# Nanobody variants against LptE

The target is the LPS-assembly lipoprotein LptE from Pseudomonadota.

Target sequence: MRWTILAVAVMLASACGFHVRGDASLSARMQAPYLATPDRYTPFHAELQRSLQAAGAEPAASPETATAVVRVWADETGRNILSISARNTPQEYEVYYRVEYSVTAGGEEILPRQQLALTREYAYDETAVLAKEHEERDIVQALARDLAALVTRRLAAL

Starting nanobody, numbered sequentially like the target: QVQLQESGGGLVQPGGSLRLSCAASGRISSDNDMSWFRQAPGKEREFVAVATSGGSRTFYADSVQGRFTVSRDDAKNTVYLQMNSLKPEDTAVYYCAILEFLPSGGIKTYWGQGTQVTVSS

Here is the predicted structure of the unmutated complex.
């Protein structure tokens, strides 16, 4: 009788174990964050929402139902020329993604404004313009995903 | 004119430690990220760690979380990377970068030349 109860308890604990990946990473304040942004259609916004959901949050539809407000002050991508050819045309670019955010909870600023950026370089090829446009778009998406993961980890430490 | 110089790379056995340094010369706005990237043979350069200005916050790639510690000394314009519990997968050229945030938006990036880190028995 006691042996069978112990075995059942172990099996139940094992079954619940497959949820561990997402549940332990966020505090109660970050269970229902509202993402306040001037542009909810950016790659960063999409990836941050996805990353928070993967960490166990359920992003709030409004600030009134939120456990915290994550305010995005800057959400921008662009590119800089790294080198030019002898014919004065670009040969290499860096693509960057820059974000700035803060967090309030219960009317209190729990994370002051933080800036964060990532970059990646790529070579431009005028003979393959369409392929290079796809590559740049893929780079922007990857940078946004990486930034969202970093920001999510910072939010988890609150 | 900003120039970055890395130091501290070398050969180390698995489980060992190294400390990288990167000193910046020249004038840089106080509003910047001091970052470490790495590039393994045949792979693209990847983010490793960053020490942000203002709040002195640190961020790490998943692959190094808990093993590496980034820090910065603003008086010396220097960023450090303490690498503990090194694995063969950490073998790469390590680059420091300073990402200067422009008031008009955007960034300006300064790169070091890189320092080789090799982890093998």
């Amino acid at each position: 009788m006691r042996w069978t109860i112990l075995a059942v308890a172990v099996m139940l604990a094992s079954a619940c174990g497959f949820h561990v990946r997402g549940d332990a990473s966020l505090s109660a304040r970050m269970q229902a964050p509202y993402l306040a942004t001037p542009d909810r259609y950016t790659p960063f916004h999409a990836e941050l929402q996805r990353s928070l959901q993967a960490a166990g949050a359920e992003p709030a539809a409004s600030p009134e139902t939120a456990t915290a407000v994550v305010r995005v002050w800057a959400d921008e991508t662009g590119r800089n020329i790294l080198s030019i050819s002898a014919r004065n045309t670009p040969q290499e670019y860096e693509v960057y993604y820059r974000v700035e955010y803060s967090v309030t909870a219960g009317g209190e600023e729990i994370l002051p404004r933080q800036q964060l950026a990532l970059t990646r370089e790529y070579a431009y090829d005028e003979t393959a313009v369409l392929a290079k446009e796809h590559e740049e778009r893929d780079i922007v998406q990857a940078l946004a995903r990486d930034l969202a993961a970093l920001v999510t980890r910072r939010l988890a430490a609150l | 004119q900003v120039q970055l110089q890395e130091s501290g790379g070398g050969l180390v056995q698995p489980g060992g430690s190294l400390r990288l340094s990167c000193a910046a010369s020249g004038r840089i706005s106080s509003d910047n990220d001091m970052s470490w990237f790495r590039q393994a043979p045949g792979k693209e350069r990847e983010f490793v760690a960053v020490a942000t200005s203002g709040g002195s916050r640190t961020f790490y790639a998943d692959s190094v979380q808990g093993r590496f510690t980034v820090s910065r000394d603003d008086a010396k314009n220097t960023v450090y990377l303490q690498m503990n519990s090194l694995k063969p997968e950490d073998t790469a050229v390590y680059y420091c970068a300073i990402l200067e945030f422009l008031p008009s938006g955007g960034i300006k990036t300064y790169w070091g030349q890189g320092t080789q880190v090799t982890v093998s028995s």

All structures and binding effects here are computed predictions that experiments would have to confirm.

## 1. Gly105→Tyr/Thr109→Tyr

In the starting nanobody, the first reference, CDR3 residue Gly105 grazed target Glu76 and Arg98, while Thr109 hydrogen-bonded to target Glu94. Tyrosine at both positions was predicted to weaken binding sharply, and the variant was dropped. It had no reliable pose, possibly because two large rings crowded a loop lying close against the target's strands.

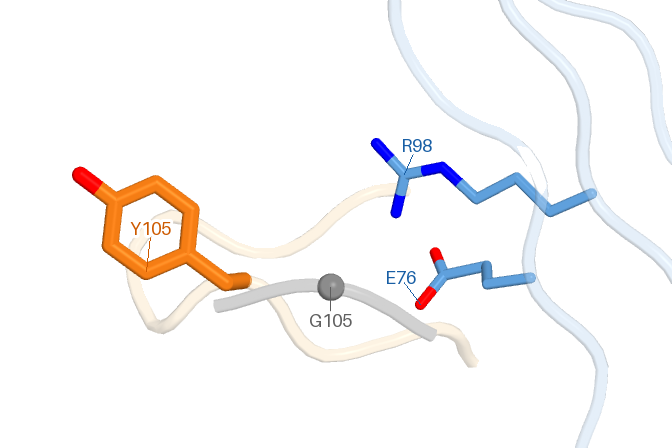
Gly105→Tyr on the reference pose near Glu76 and Arg98, with the old residue in gray, the new one in orange and target residues in blue. Here and below, any dashes link polar atoms that lie close in one sampled model; a bond that most other predictions lack is treated as absent in the text.

## 2. Phe59→Leu/Leu99→Ile

Phe59 in CDR2 rested against target Leu116, Leu150 and Arg154, and Leu99 in CDR3 lay along target Ala117, Leu118 and Thr119. Predicted affinity increased with these two mutations, and the variant became the reference.

Leu59 kept only target Leu116 and Arg154, Ile99 kept only Ala117, and binder Asp33 lost its hydrogen bond to the Ala117 backbone. Both positions remained hydrophobic, but the reduced contacts did not explain the gain.

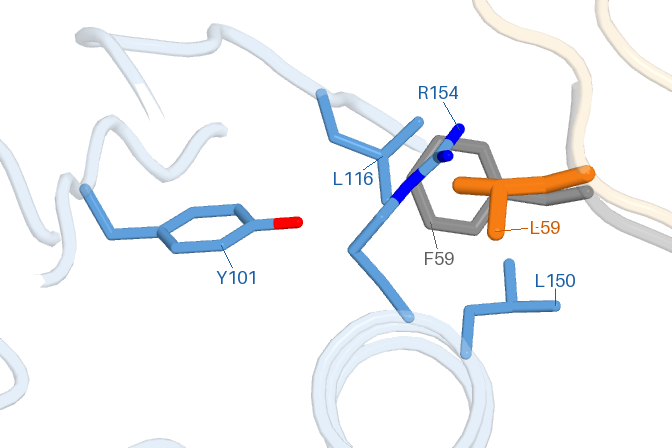
Phe59→Leu beside target Tyr101, Leu116, Leu150 and Arg154.

## 3. Arg57→Phe/Ile107→Pro

Arg57 in CDR2 touched target Gln114 and Arg154, placing two positive charges close together. Ile107 in CDR3 leaned on target Tyr96 and Arg98 and made a backbone hydrogen bond to Asn80.

This variant was expected to be a much weaker binder and was discarded. Its placement was uncertain. Proline lacks an amide hydrogen and restricts the backbone, so it may have disturbed CDR3, although Phe57 could also have contributed.

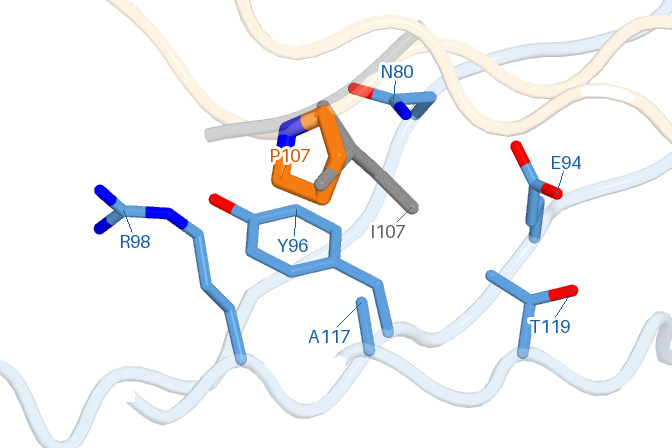
Ile107→Pro among target Asn80, Tyr96 and Arg98.

## 4. Leu59→Met/Ile107→Tyr

Binder Leu59 contacted target Leu116 and Arg154, while Ile107 sat against target Tyr96 and Arg98 with its backbone bonded to Asn80. Predicted affinity fell steeply, leaving the reference unchanged. No dependable complex emerged. Methionine is a fairly mild replacement for leucine, so the bulk of Tyr107 seemed the likelier cause.

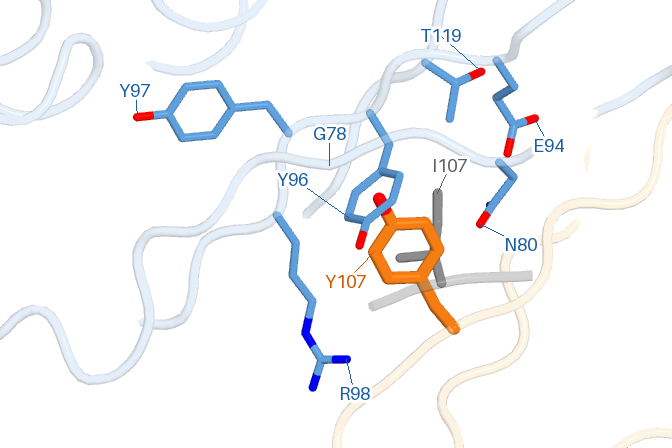
Ile107→Tyr overlaid on the reference pose near target Asn80, Tyr96 and Arg98.

## 5. Ile99→Arg/Gly105→Phe

Within CDR3, Ile99 touched target Ala117, and Gly105 only brushed target Glu76 and Arg98. The mutations were expected to hurt binding badly, and neither was kept. The pose could not be established. Arginine may have put a charge where a small nonpolar contact fitted, and phenylalanine may have cost the loop a backbone shape available to glycine.

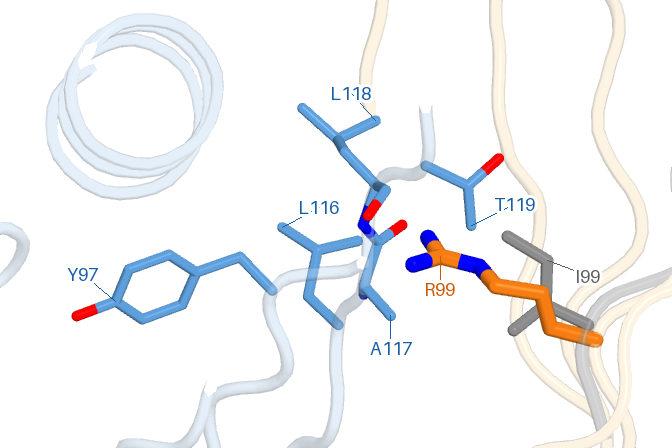
Ile99→Arg overlaid on the reference pose along target Leu116, Ala117, Leu118 and Thr119.

## 6. Arg57→Gln/Gly106→Lys

Binder Arg57 lay against target Gln114 and the like-charged Arg154. The backbone of CDR3 residue Gly106 hydrogen-bonded to target Glu76 and Arg98. The variant was predicted to bind far more weakly and was set aside.

The nanobody shifted, and neither new residue held a steady contact. Binder Leu59 lost target Arg154, Phe101 lost target Leu116, and Leu102 lost its backbone bond to target Arg98. A long, positive lysine beside Arg98 may have displaced CDR3, outweighing any relief from removing the charge at 57.

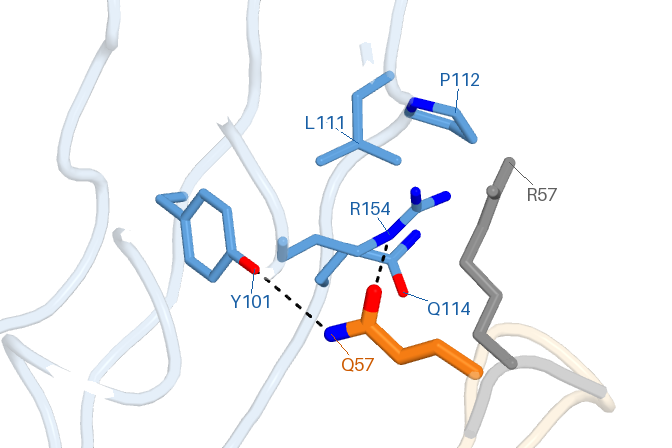
Arg57→Gln near target Leu111, Gln114 and Arg154.

## 7. Gly105→Asp/Gly106→Arg

These adjacent CDR3 glycines both faced target Glu76 and Arg98, Gly105 loosely and Gly106 through backbone hydrogen bonds. Replacing them caused a large decrease in predicted affinity, so both glycines stayed. There was no trustworthy pose. Although the new charges could in principle complement the target pair, the loop may have needed glycine's small size and flexibility more.

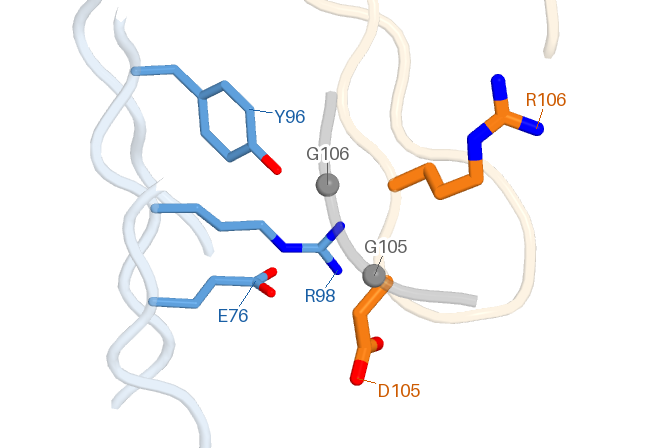
Gly105→Asp/Gly106→Arg overlaid on the reference pose near target Glu76, Tyr96 and Arg98.

## 8. Leu59→Ile/Gly106→Asn

Binder Leu59 rested on target Leu116 and Arg154, and Gly106 bonded through its backbone to target Glu76 and Arg98. The pair was expected to hurt considerably and was not retained. The binding arrangement was unresolved. Even a neutral side chain may have been too much at 106, though the altered branching at 59 could have mattered too.

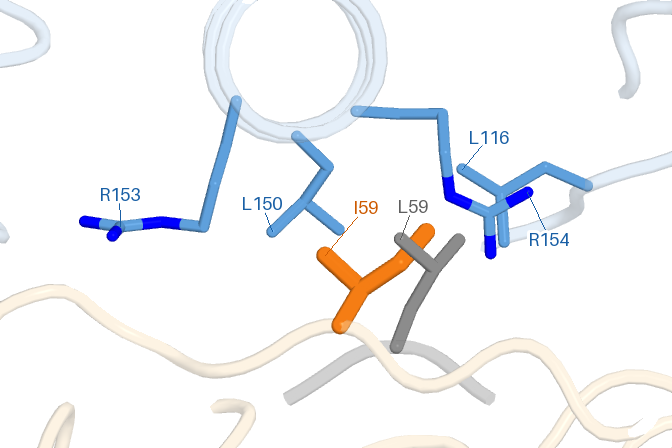
Leu59→Ile beside target Leu116, Leu150, Arg153 and Arg154.

## 9. Arg57→Met/Leu59→Gln

Both CDR2 residues touched target Arg154, with Arg57 also reaching Gln114 and Leu59 reaching Leu116. A much weaker binder was predicted, and the reference stood. The variant found no convincing pose. Methionine removed the charge repulsion, but polar glutamine was probably a poor partner for the hydrophobic patch around target Leu116.

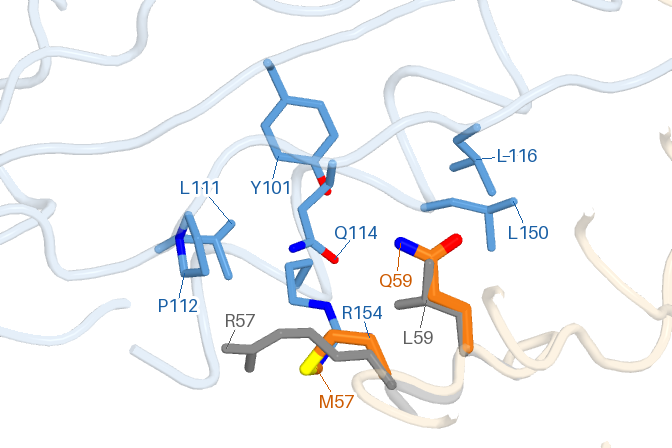
Arg57→Met/Leu59→Gln overlaid on the reference pose near target Gln114, Leu116, Leu150 and Arg154.

## 10. Phe101→Asp/Thr109→Ser

Phe101 in CDR3 covered target Arg98, Gln115, Leu116 and Ala117, while Thr109 hydrogen-bonded to target Glu94. Predicted affinity dropped greatly, and the variant was abandoned without a reliable pose. Serine preserved a hydroxyl at 109, so suspicion fell mainly on exchanging a broad aromatic surface for a small charged group.

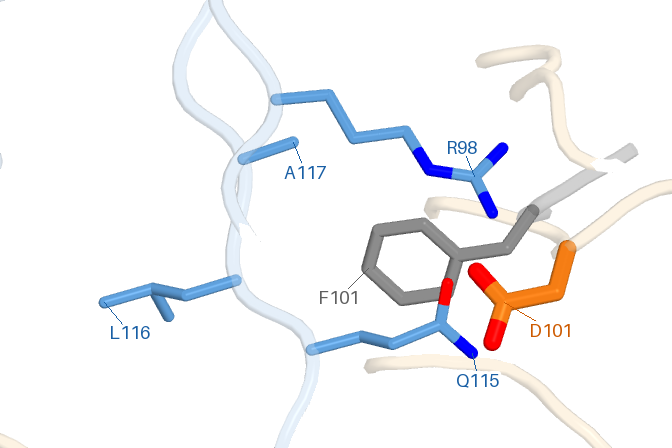
Phe101→Asp overlaid on the reference pose against target Arg98, Gln115, Leu116 and Ala117.

## 11. Thr58→Ala/Phe101→Asp

Thr58 in CDR2 had no persistent target contact, whereas binder Phe101 spanned target Arg98 and Gln115 through Ala117. This variant was predicted to bind much more weakly and was also dropped. Its pose was again uncertain. Two different pairings now implicated Asp101, suggesting that a possible salt bridge to target Arg98 could not replace the ring's packing.

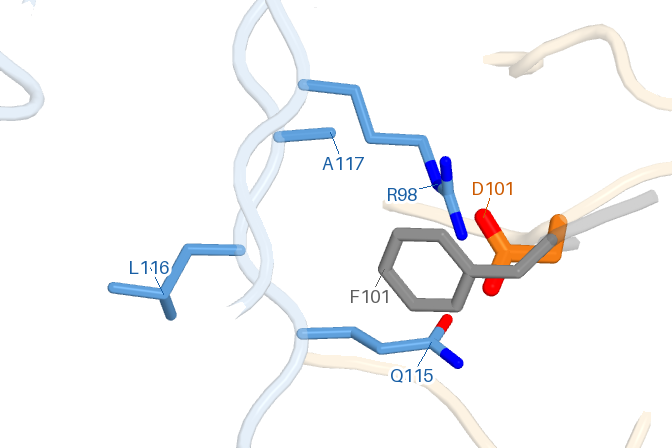
Phe101→Asp near target Arg98, Gln115, Leu116 and Ala117.

## 12. Arg57→Glu/Leu59→Phe

Binder Arg57 touched target Gln114 and sat close to the positive Arg154, while Leu59 contacted target Leu116 and Arg154. Reversing the charge at 57 and restoring phenylalanine at 59 was predicted to make binding far tighter. The variant became the reference, carrying Ile99 with it.

Glu57 kept both target neighbors and formed a salt bridge with Arg154. Phe59 regained target Leu150, again spanning from the strand to the helix. Turning repulsion into attraction and covering more hydrophobic surface probably both helped, but their shares could not be separated.

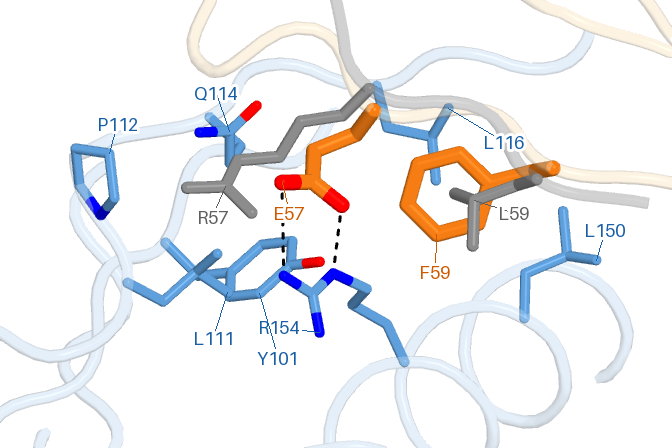
Arg57→Glu/Leu59→Phe near target Gln114, Leu116, Leu150 and Arg154.

## 13. Ile99→Tyr/Phe101→Leu

Both CDR3 residues touched target Ala117, and Phe101 extended over Arg98, Gln115 and Leu116 as well. The mutations were expected to hurt severely, so neither went forward. No credible pose was obtained. Moving the aromatic bulk along the loop may have overfilled position 99 while leaving too little surface at 101.

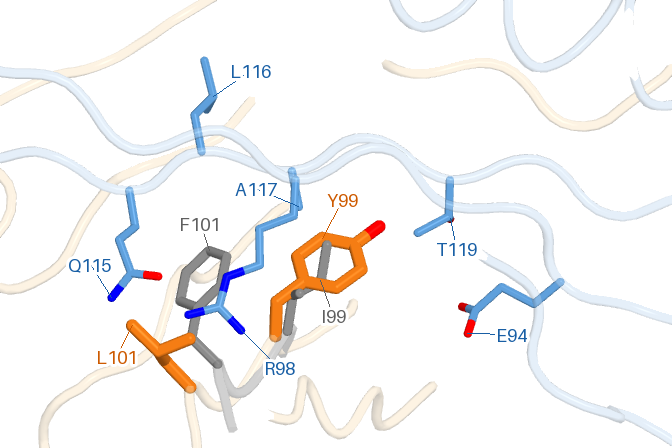
Ile99→Tyr/Phe101→Leu overlaid on the reference pose near target Arg98, Gln115, Leu116 and Ala117.

## 14. Asp31→Gln/Phe101→Ser

Asp31 in CDR1 hydrogen-bonded to target Gln115, one of the residues beneath binder Phe101. The variant was expected to be a far weaker binder, and the reference was kept. It could not be placed reliably. Like aspartate and leucine, serine lacked the flat ring at 101, which offered a common explanation and left the effect of Gln31 unknown.

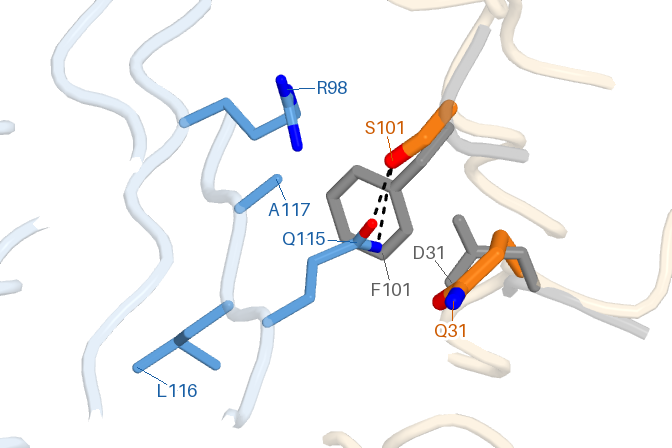
Asp31→Gln/Phe101→Ser around target Arg98, Gln115, Leu116 and Ala117.

## 15. Asp33→Gln/Glu57→Asp

In the current reference, CDR1 residue Asp33 hydrogen-bonded to the backbone of target Ala117. Binder Glu57 touched target Gln114 and formed a salt bridge with Arg154. The two mutations were expected to help, and both entered the new reference.

Gln33 kept the backbone bond and added packing against target Ala117. Asp57 preserved the salt bridge and now hydrogen-bonded to target Gln114. A longer neutral side chain at 33 and a shorter acid at 57 may each have fitted better, though neither was tested alone.

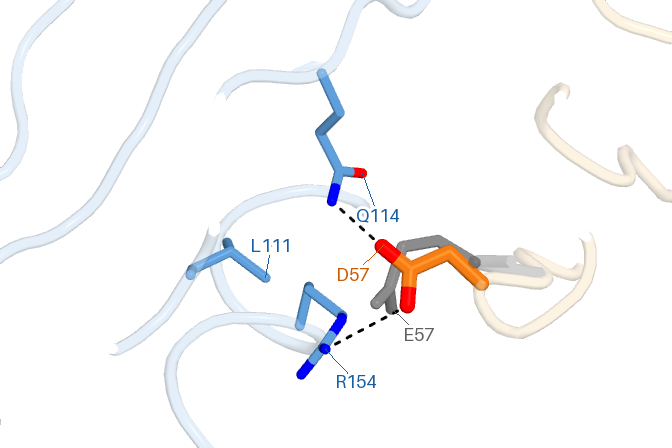
Glu57→Asp beside target Leu111, Gln114 and Arg154.

## 16. Asp57→Ser/Leu102→Pro

Binder Asp57 paired with target Arg154 and hydrogen-bonded to Gln114, while Leu102 in CDR3 made a backbone hydrogen bond to target Arg98. Predicted affinity was essentially unchanged, and the reference remained in place.

Ser57 hydrogen-bonded to both target Gln114 and Arg154. Pro102 kept the backbone bond, presumably through its carbonyl, and framework Glu44 gained a salt bridge with target Arg120. A small polar residue thus appeared able to stand in for the acid at 57, although the other changes may have offset a loss.

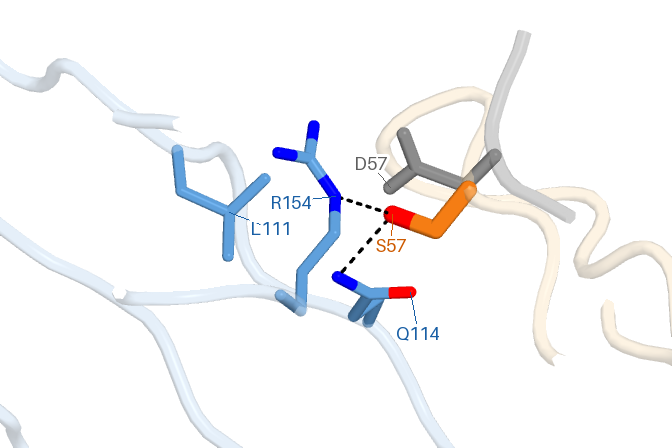
Asp57→Ser beside target Leu111, Gln114 and Arg154.

## 17. Asp57→Trp/Gly106→Lys

Binder Asp57 engaged target Gln114 and Arg154, and the Gly106 backbone bonded to target Glu76 and Arg98. Predicted affinity decreased markedly, and both mutations were discarded.

The nanobody adopted a different pose. Trp57 hydrogen-bonded to target Glu94 and lay against Tyr96 and Ala117, a surface previously held largely by CDR3, while Lys106 made no lasting contact. Losing the polar pairing at 57 and the glycine at 106 probably undermined the original arrangement at two separate points.

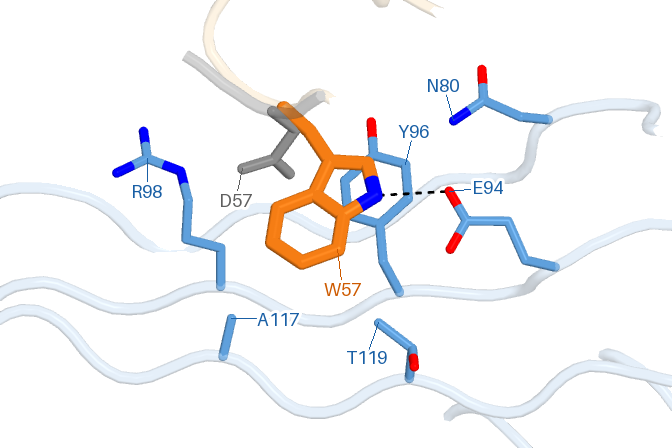
Asp57→Trp near target Glu94, Tyr96 and Ala117, with the reference binder overlaid on the variant's pose.

## 18. Phe59→Leu/Ile107→Phe

Binder Phe59 bridged target Leu116, Leu150 and Arg154. Ile107 rested on target Tyr96 and Arg98, with a backbone bond to Asn80. The variant was predicted to bind much more weakly and was not adopted.

Leu59 touched target Asp146 and Leu150 instead. Phe107 added target Ala117 and Thr119 but lost the Asn80 bond, and binder Gly105 gained a backbone bond to target Arg98. Elsewhere, binder Gln33 lost its packing on Ala117, Asp57 its bond to Gln114, and Gln65 its bond to Arg153. Since Leu59 had been tolerated in variant 2, the larger ring at 107 may have pried the interface out of alignment.

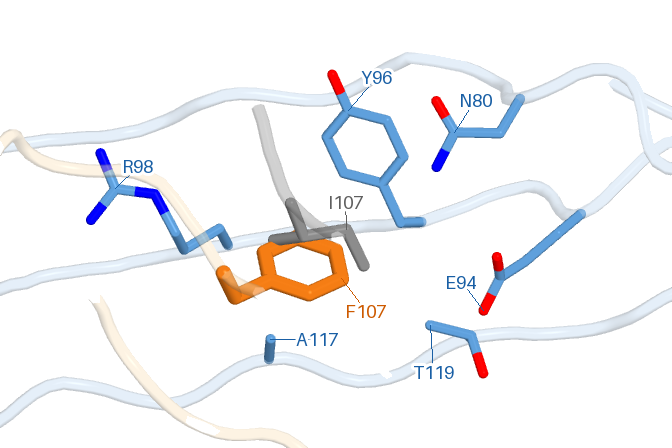
Ile107→Phe among target Asn80, Tyr96, Arg98, Ala117 and Thr119.

## The final design

Variant 15 was the best overall. It differed from the start by Asp33→Gln/Arg57→Asp/Leu99→Ile, had a confidently modelled interface and was predicted to bind far more tightly.

Final sequence: QVQLQESGGGLVQPGGSLRLSCAASGRISSDNQMSWFRQAPGKEREFVAVATSGGSDTFYADSVQGRFTVSRDDAKNTVYLQMNSLKPEDTAVYYCAIIEFLPSGGIKTYWGQGTQVTVSS

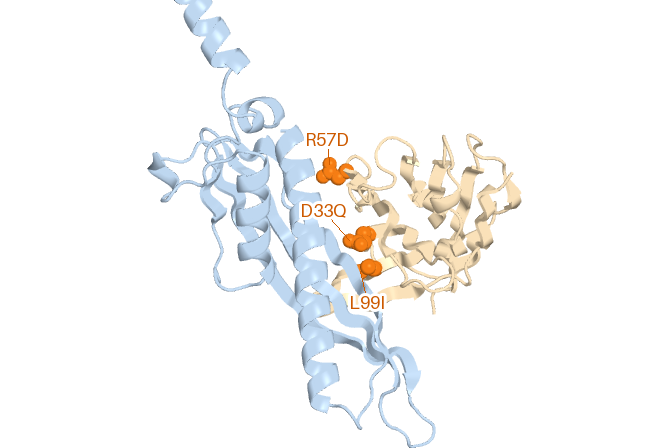
The final complex, with the target in pale blue, the binder in pale orange and side chains that differ from the start as orange spheres.

## What the predictions favor against LptE

Every variant combined two mutations, so preferences at single positions remain inferences.

Near the target helix, the predictions favor an acid at binder position 57, facing Arg154 and Gln114, with serine a possible alternative. Position 59 needs a hydrophobic side chain, preferably phenylalanine spanning target Leu116 and Leu150. Binder Phe47 and Val50 extend that packing to target Leu118 and Leu150 and to Leu116, respectively. Framework Tyr60, Asp62 and Gln65 hold target Arg153, and Arg45 pairs with target Glu121, though these supporting residues were never varied.

Along the target strands, the predictions favor phenylalanine at binder position 101 and compact aliphatic residues at 99 and 107. Gln33 suits target Ala117, while Asp31 and Thr109 supply hydrogen bonds to target Gln115 and Glu94. CDR3 also binds through its backbone at 102, 106 and 107, reaching target Arg98, Glu76 and Asn80, and glycine is favored at both 105 and 106.

The changes to avoid are a positive charge at 57, loss of the ring at 101, side chains at the two glycines, large residues at 99, and proline or aromatic rings at 107.